# Mutating a minibinder against a coil containing protein

The target is a coil containing protein from unclassified Caudoviricetes.

Target sequence: MKVTAITKKHQKNVNAFVAWNAKYDALVDQDKEETRAGENAYAKALDYWCELPKREQANIAKQIPNVKGCY

Starting binder sequence: SSLLEELKRLVEAMKDDPGLADLLEFLQMLIQDVEKFVRGDPSVSKGKVKRGLFEMEVYTERFIRRTSDEEDKKKAEEILEKVRELKKAVS

In silico complex, binder last:
Amino acid sequence: MKVTAITKKHQKNVNAFVAWNAKYDALVDQDKEETRAGENAYAKALDYWCELPKREQANIAKQIPNVKGCY
Amino acid sequence: SSLLEELKRLVEAMKDDPGLADLLEFLQMLIQDVEKFVRGDPSVSKGKVKRGLFEMEVYTERFIRRTSDEEDKKKAEEILEKVRELKKAVS
């Protein structure tokens, strides 16, 4: 899935978050979130999420509603 | 008292600490989901609660590693202990 950043300078961090969140979601679907791979995927997604300003975070949550309350 | 009520008390005791604002906001969202689950609200599954507890644990561990304020670190460690206890109780 692709999410267009509000500001072009944030596009790389948005893309990285989306990719790591997708890996995490796939592991959650397999009940593997609490494995080393699941923890790593969530921690990576969280790092990229925290690098983004609030407006970019809200934009991602609007396009991927499943991230609401997860970050 | 229950683990959920203990977490609510921690949030109330720590609410005026600006260094914990983001951590407490995330914890409060988790508390709301746990409350809904306990009351039988079908919008919140046991799986969603278990996932939320794991996510809260990782978030709090990351906060503890990154914070330089010793009082905020100790408060976050209290939160982490209760999150881990609640995680075991739900599992």

Every structure and binding outcome here is a computed prediction, and nothing has been measured.

## Design 1: G47K

If we introduce G47K into the starting binder, what we see is tighter predicted binding. Gly47, in the binder's third helix, has no side chain and makes no lasting contact with the target. Lysine reaches across to form a salt bridge with Asp31, in an acidic target loop that also holds Glu33 and Glu34. The new charge pair is the likely source of the gain, although lysine also suits a helix better than glycine does. This design becomes the running best.

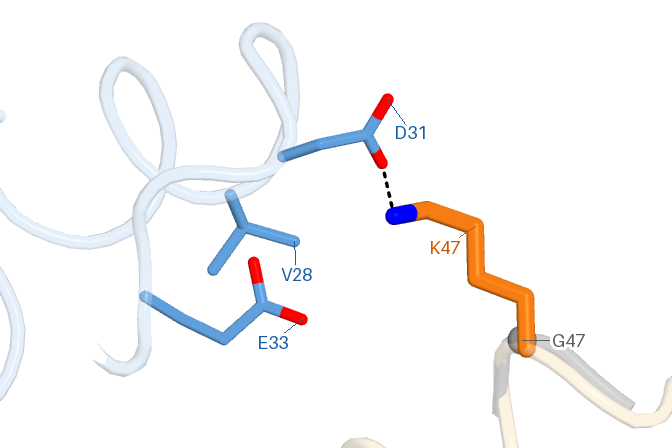
G47K beside target Val28, Asp31 and Glu33, with the old side chain in gray, the new one in orange and target residues in blue. The close-ups each come from a single predicted structure, whose polar contacts are dashed; the text goes by what most predictions agree on, which may be fewer bonds.

## Design 2: K47L/R66L

Basically, K47L/R66L pushes predicted binding far below the running best. No reliable complex emerges, so the new contacts cannot be read. Both mutations replace a positive side chain in the binder's third helix with a hydrophobic one. Leucine cannot reproduce the salt bridge from Lys47 to target Asp31, whereas Arg66 has no consistent target contact to lose. That makes position 47 the more obvious suspect, but the effects are not separated. Neither mutation is kept.

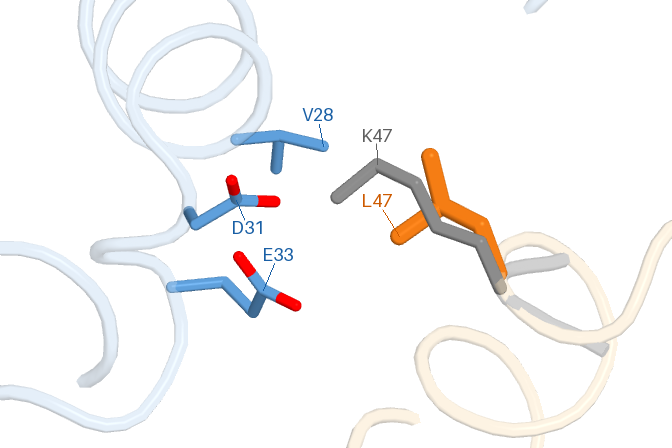
K47L near target Val28, Asp31 and Glu33, with the variant overlaid on the earlier design's pose.

## Design 3: E25D/K87Q

Applied to the running best, E25D/K87Q is predicted to be strongly detrimental to binding. Glu25, in the binder's second helix, only grazes target Lys54, and the shorter aspartate makes no regular contact. Lys87, in the fourth helix, forms a salt bridge with target Glu34 that disappears with neutral glutamine. Losing a positive partner for the acidic loop may explain part of the decline, though either mutation could contribute. Both are discarded.

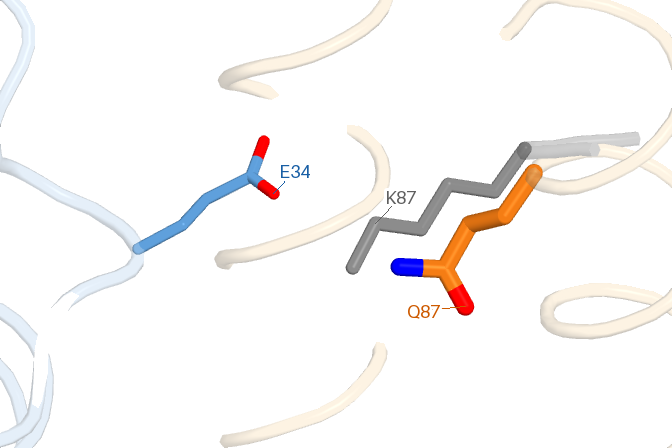
K87Q shown with target Glu34.

## Design 4: R62H

If we introduce R62H, the prediction is looser binding. Arg62, in the binder's third helix, packs against target Leu46 and Cys50 while forming a salt bridge with Asp47. Histidine, shorter and mostly uncharged, still touches Leu46 and hydrogen-bonds to Asp47, but no longer reaches Cys50.

Elsewhere, binder Arg66 gains a salt bridge to target Glu51, while binder Phe26, Arg51 and Lys87 lose their respective contacts with target Gly69, Asp25 and Glu34. Arginine's reach and charge appear to serve this version of the interface better, and it stays.

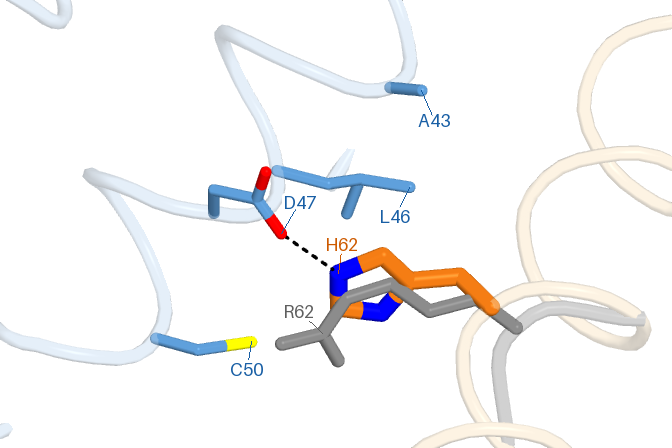
R62H among target Ala43, Leu46, Asp47 and Cys50.

## Design 5: V38L

Basically, V38L leaves predicted binding about where it is. Position 38 lies in the binder's second helix, and neither valine nor the slightly larger leucine makes a sustained contact with the target. A conservative exchange away from the interface has little obvious means of changing recognition. The running best retains Val38.

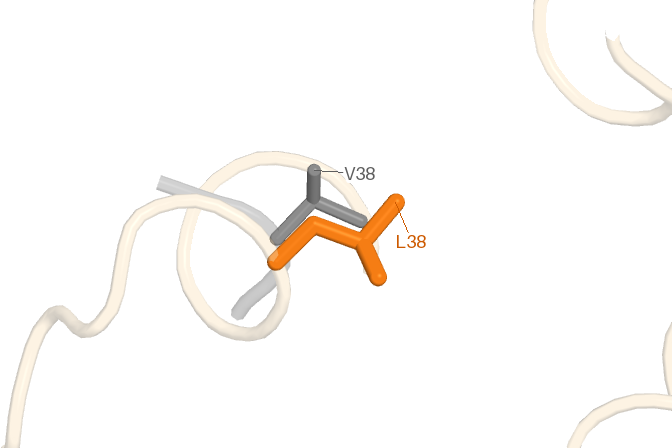
V38L, with no target residue close enough to be drawn.

## Design 6: D22Q/E55F/Y59F

Applied to this binder, D22Q/E55F/Y59F is predicted to be highly unfavorable for binding. In the binder's second helix, Gln22 gives up the salt bridge that Asp22 makes with target Lys54. In the third, Glu55 ordinarily hydrogen-bonds to target Tyr24 and lies against Tyr24 and Tyr42, while Tyr59 rests on target Leu46 and Tyr71.

After mutation the binder shifts. Phe59 is out of contact, and Phe55 settles against target Gly69, Cys70 and Tyr71, the patch that binder Phe26 now vacates. Fresh contacts from binder Met29 to target Lys68 and from binder Lys47 to target Asp25 apparently do not compensate. The added ring may compete for an occupied site, but no single mutation can be blamed, and none is retained.

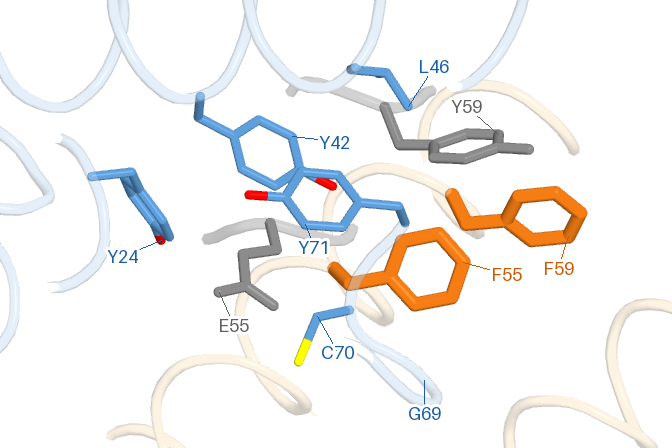
E55F/Y59F with target Tyr24, Tyr42, Leu46, Gly69, Cys70 and Tyr71.

## Design 7: R51V/E55N

If we introduce R51V/E55N, what we see in the model is tighter binding. Both positions lie in the binder's third helix. Arg51 forms a salt bridge with target Asp25 and touches Val28; valine gives up the bridge but fits against Val28 and Glu33. Asn55 preserves the hydrogen bond to target Tyr24 and the packing against Tyr42, though it packs less against Tyr24 than glutamate does.

Nearby, binder Lys47 gains contact with target Val28 and a salt bridge to Glu33. The smaller side chains may let it approach the acidic loop more closely, which would explain why a salt bridge can be surrendered at a net gain. The pair is carried forward together in the new running best.

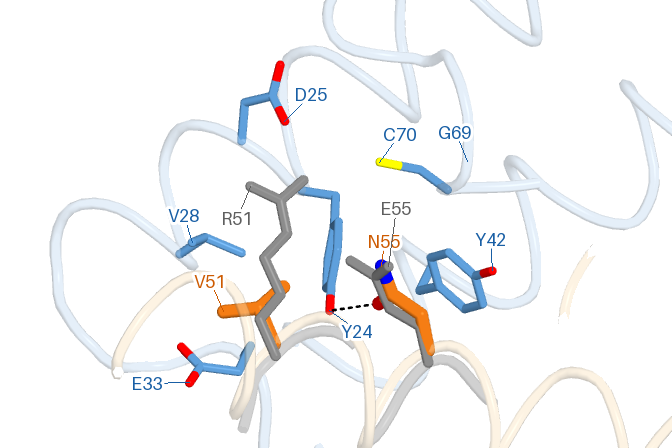
R51V/E55N with target Tyr24, Asp25, Val28, Glu33, Tyr42, Gly69 and Cys70.

## Design 8: F26Y

Basically, F26Y pushes predicted binding sharply downward. Phe26, in the binder's second helix, lies against Gly69, Cys70 and Tyr71 at the end of the target chain. Tyrosine's added hydroxyl comes with hydrogen bonds to target Tyr42 and the backbone of Cys70, but the packing against Tyr71 is lost. So are the contacts from binder Lys47 to target Glu33 and from binder Phe54 to target Tyr24.

Accommodating the hydroxyl seems to disturb the wider fit, a reminder that extra hydrogen bonds need not improve an interface. Phe26 is kept.

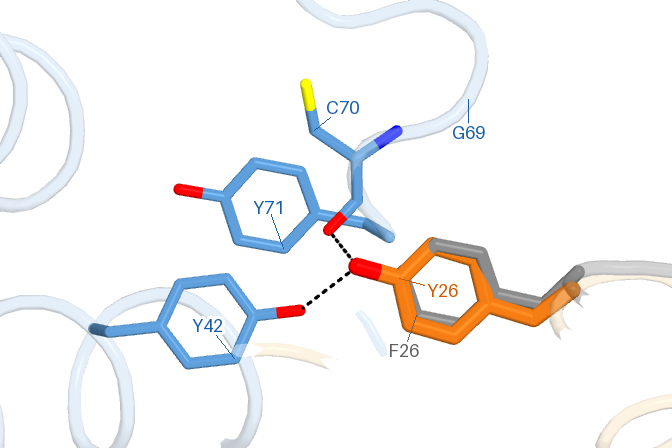
F26Y against target Tyr42, Gly69, Cys70 and Tyr71.

## Design 9: L23R/E25K

Applied to the running best, L23R/E25K is predicted to be severely detrimental to binding. Neither position, both in the binder's second helix, holds a regular target contact before or after, yet the binder adopts a different pose. Direct contacts do not explain this. Replacing leucine with arginine might disrupt the binder's own packing, and the added positive charge might be unwelcome near target Lys54. The pair is dropped.

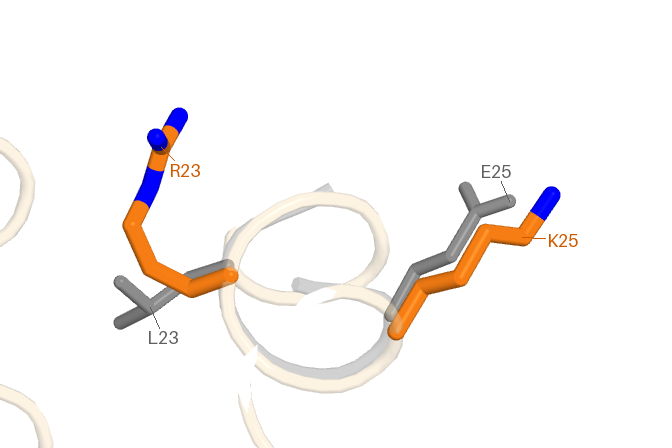
L23R/E25K, with the old binder overlaid on the new pose and no target residue near enough to draw.

## Design 10: D22S/F26Y/R62L

If we introduce D22S/F26Y/R62L, the prediction is much looser binding, with no dependable arrangement of the two proteins. Serine cannot replace the salt bridge from binder Asp22 to target Lys54. Leucine might mimic the packing of binder Arg62 against target Leu46 and Cys50, but cannot pair with Asp47. Tyr26 again alters the ring that meets the target's chain end. Since F26Y alone already causes a large predicted loss, the cost of the other mutations remains unknown. The running best is unchanged.

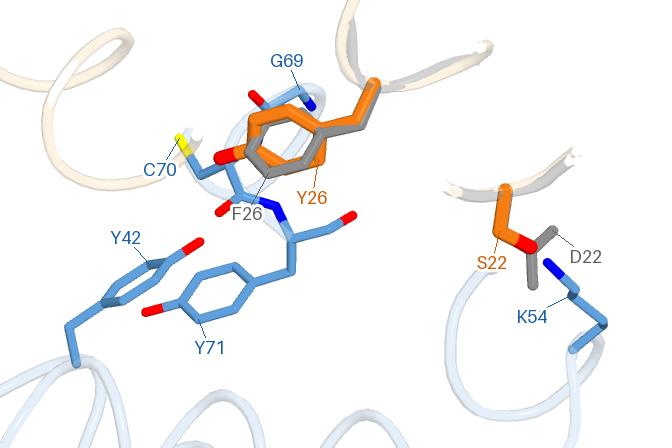
D22S/F26Y near target Tyr42, Lys54, Gly69, Cys70 and Tyr71, with the variant superimposed on the earlier design's pose.

## Design 11: E25K

Basically, E25K on its own moves predicted binding downward. Neither glutamate nor lysine at this second-helix position of the binder keeps a contact with the target, so any effect is presumably indirect. Charge cannot be the whole story at this position unless the earlier loss with E25D came from its partner, K87Q. The decline is smaller than with L23R/E25K, suggesting that L23R adds harm in that pair. Glu25 remains.

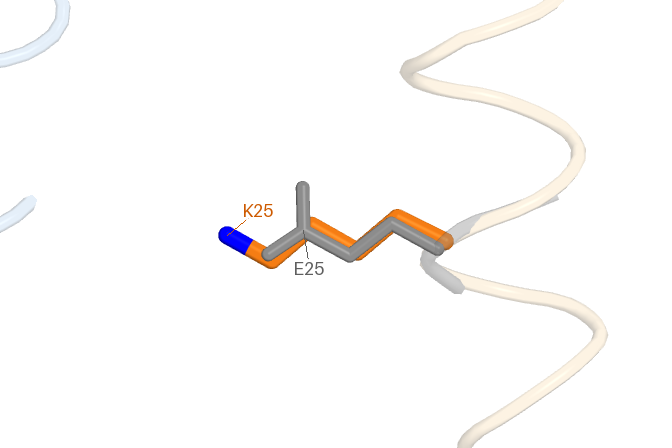
E25K, with no target residue within drawing range.

## Design 12: K47R

Applied to this binder, K47R is predicted to be detrimental to binding. In the running best, Lys47 packs against target Val28, hydrogen-bonds to its backbone and forms salt bridges with Asp31 and Glu33. Arginine preserves the hydrogen bond and both bridges, but leans on Asp31 instead of Val28.

Binder Phe26, Val51 and Tyr59 also lose their respective contacts with target Gly69, Glu33 and Tyr71. The broader charged group may seat the binder differently, so matching the charge is apparently insufficient. Lysine stays.

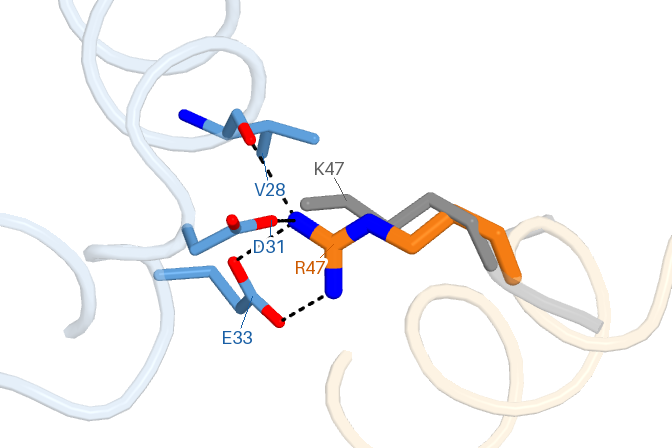
K47R beside target Val28, Asp31 and Glu33.

## Design 13: K47G/V58I/R84K

If we introduce K47G/V58I/R84K, what we see is far looser predicted binding and no trustworthy pose. Glycine removes the binder side chain that engages target Val28, Asp31 and Glu33. Isoleucine enlarges binder Val58, which rests against target Tyr42, and R84K alters a fourth-helix residue with no persistent target contact. Reversing the helpful G47K mutation is a plausible cause, although the other two cannot be cleared. None is carried forward.

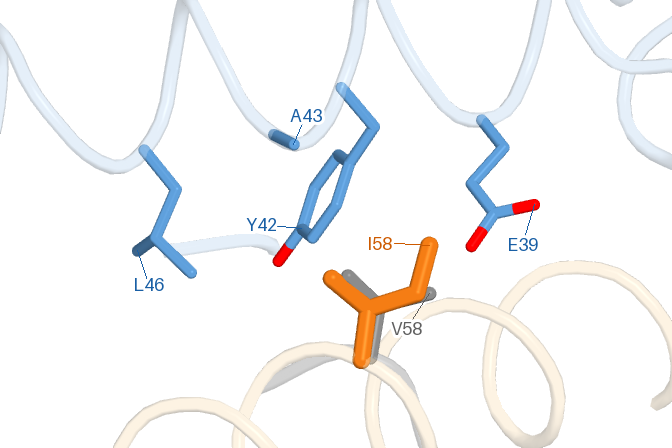
V58I with target Glu39, Tyr42, Ala43 and Leu46.

## Design 14: K47E

Basically, K47E drives predicted binding steeply downward, again leaving no reliable complex. Binder Lys47 pairs with target Asp31 and Glu33, and glutamate would put a negative charge against both. Lost attraction and added repulsion are the likely explanation. This single mutation gives clear support for a positive charge facing the acidic loop, and the running best keeps Lys47.

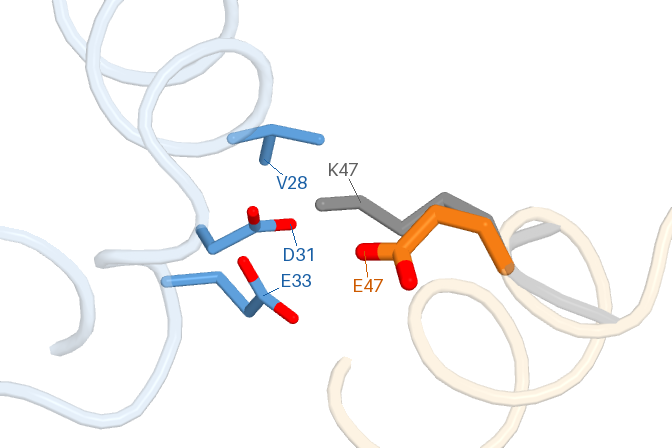
K47E near target Val28, Asp31 and Glu33, with the variant placed on the earlier design's pose.

## Design 15: N55E/R62H

Applied to the running best, N55E/R62H is predicted to be roughly neutral for binding. Binder Glu55 keeps asparagine's hydrogen bond to target Tyr24 and contact with Tyr42, and restores packing against Tyr24. Binder His62 still touches target Leu46, but loses Cys50 and exchanges the Asp47 salt bridge for a hydrogen bond. Binder Lys47 also loses its bridge to target Glu33.

Because R62H alone lowers predicted binding in design 4, either Glu55 offsets it here or its cost depends on the surrounding sequence. Neither mutation is adopted.

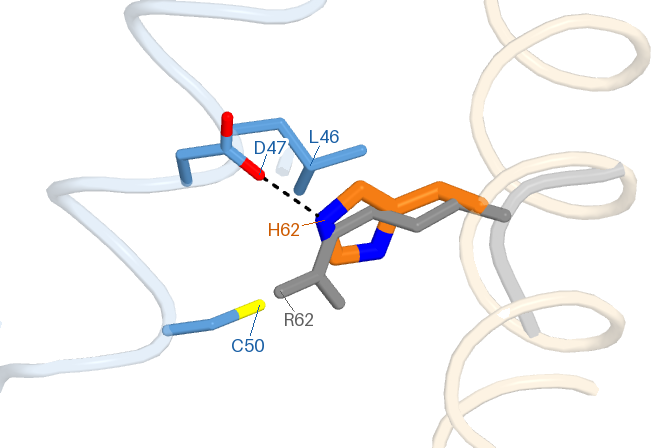
R62H alongside target Leu46, Asp47 and Cys50.

## Design 16: M56V/E57R/V58M

If we introduce M56V/E57R/V58M, the prediction is tighter binding. These positions are consecutive in the binder's third helix. Position 56 makes no sustained target contact with either side chain. Glu57 likewise has no partner, but arginine forms a salt bridge with target Glu39. Val58 touches only target Tyr42, whereas the longer, flexible methionine spreads across Glu39, Tyr42 and Ala43.

Binder Phe54 also gains contact with target Tyr42, while binder Lys47 and Val51 stop packing against target Val28 and Lys47 loses its bridge to Glu33. Better charge matching and fuller coverage of the target helix probably outweigh these losses, though no mutation is isolated. All three are kept.

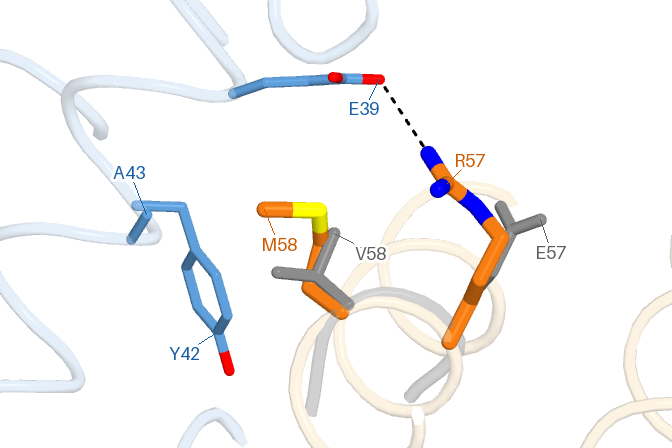
E57R/V58M against target Glu39, Tyr42 and Ala43.

## The final design

Design 16 is the overall best, combining G47K, R51V/E55N and M56V/E57R/V58M. Its interface is modelled with confidence, and its predicted binding is far better than that of the starting binder.

Final binder sequence: SSLLEELKRLVEAMKDDPGLADLLEFLQMLIQDVEKFVRGDPSVSKKKVKVGLFNVRMYTERFIRRTSDEEDKKKAEEILEKVRELKKAVS

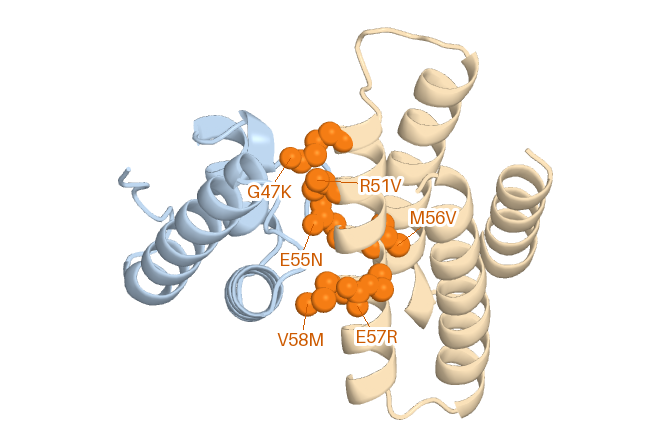
The final complex, with the target in pale blue, the binder in pale orange and side chains that differ from the start as orange spheres.

## What this target asks of a binder

The predictions favor positive side chains opposite the target's acidic residues. The evidence is clearest for binder Lys47, which pairs with target Asp31 and outperforms glycine, arginine and glutamate. Binder Arg57, Arg62 and Lys87 meet target Glu39, Asp47 and Glu34, respectively, although histidine at 62 is tolerated in one combination. Binder Asp22 supplies the opposite charge for target Lys54.

Between these charge pairs, the models favor close packing. Binder Phe26 covers the target's chain end, assisted by Met29. Binder Phe54 and Met58 cover the surface around target Tyr42, and Tyr59 rests on target Leu46. A compact valine fits at binder position 51, and asparagine or glutamate at 55 provides a hydrogen bond to target Tyr24.

The predictions argue against an acid at binder position 47, a hydroxyl on the ring at 26 and lysine at 25. Combinations that remove salt bridges at 22 or 87, put phenylalanine at 55 and 59, or charge position 23 also fare poorly, though individual responsibility is less certain.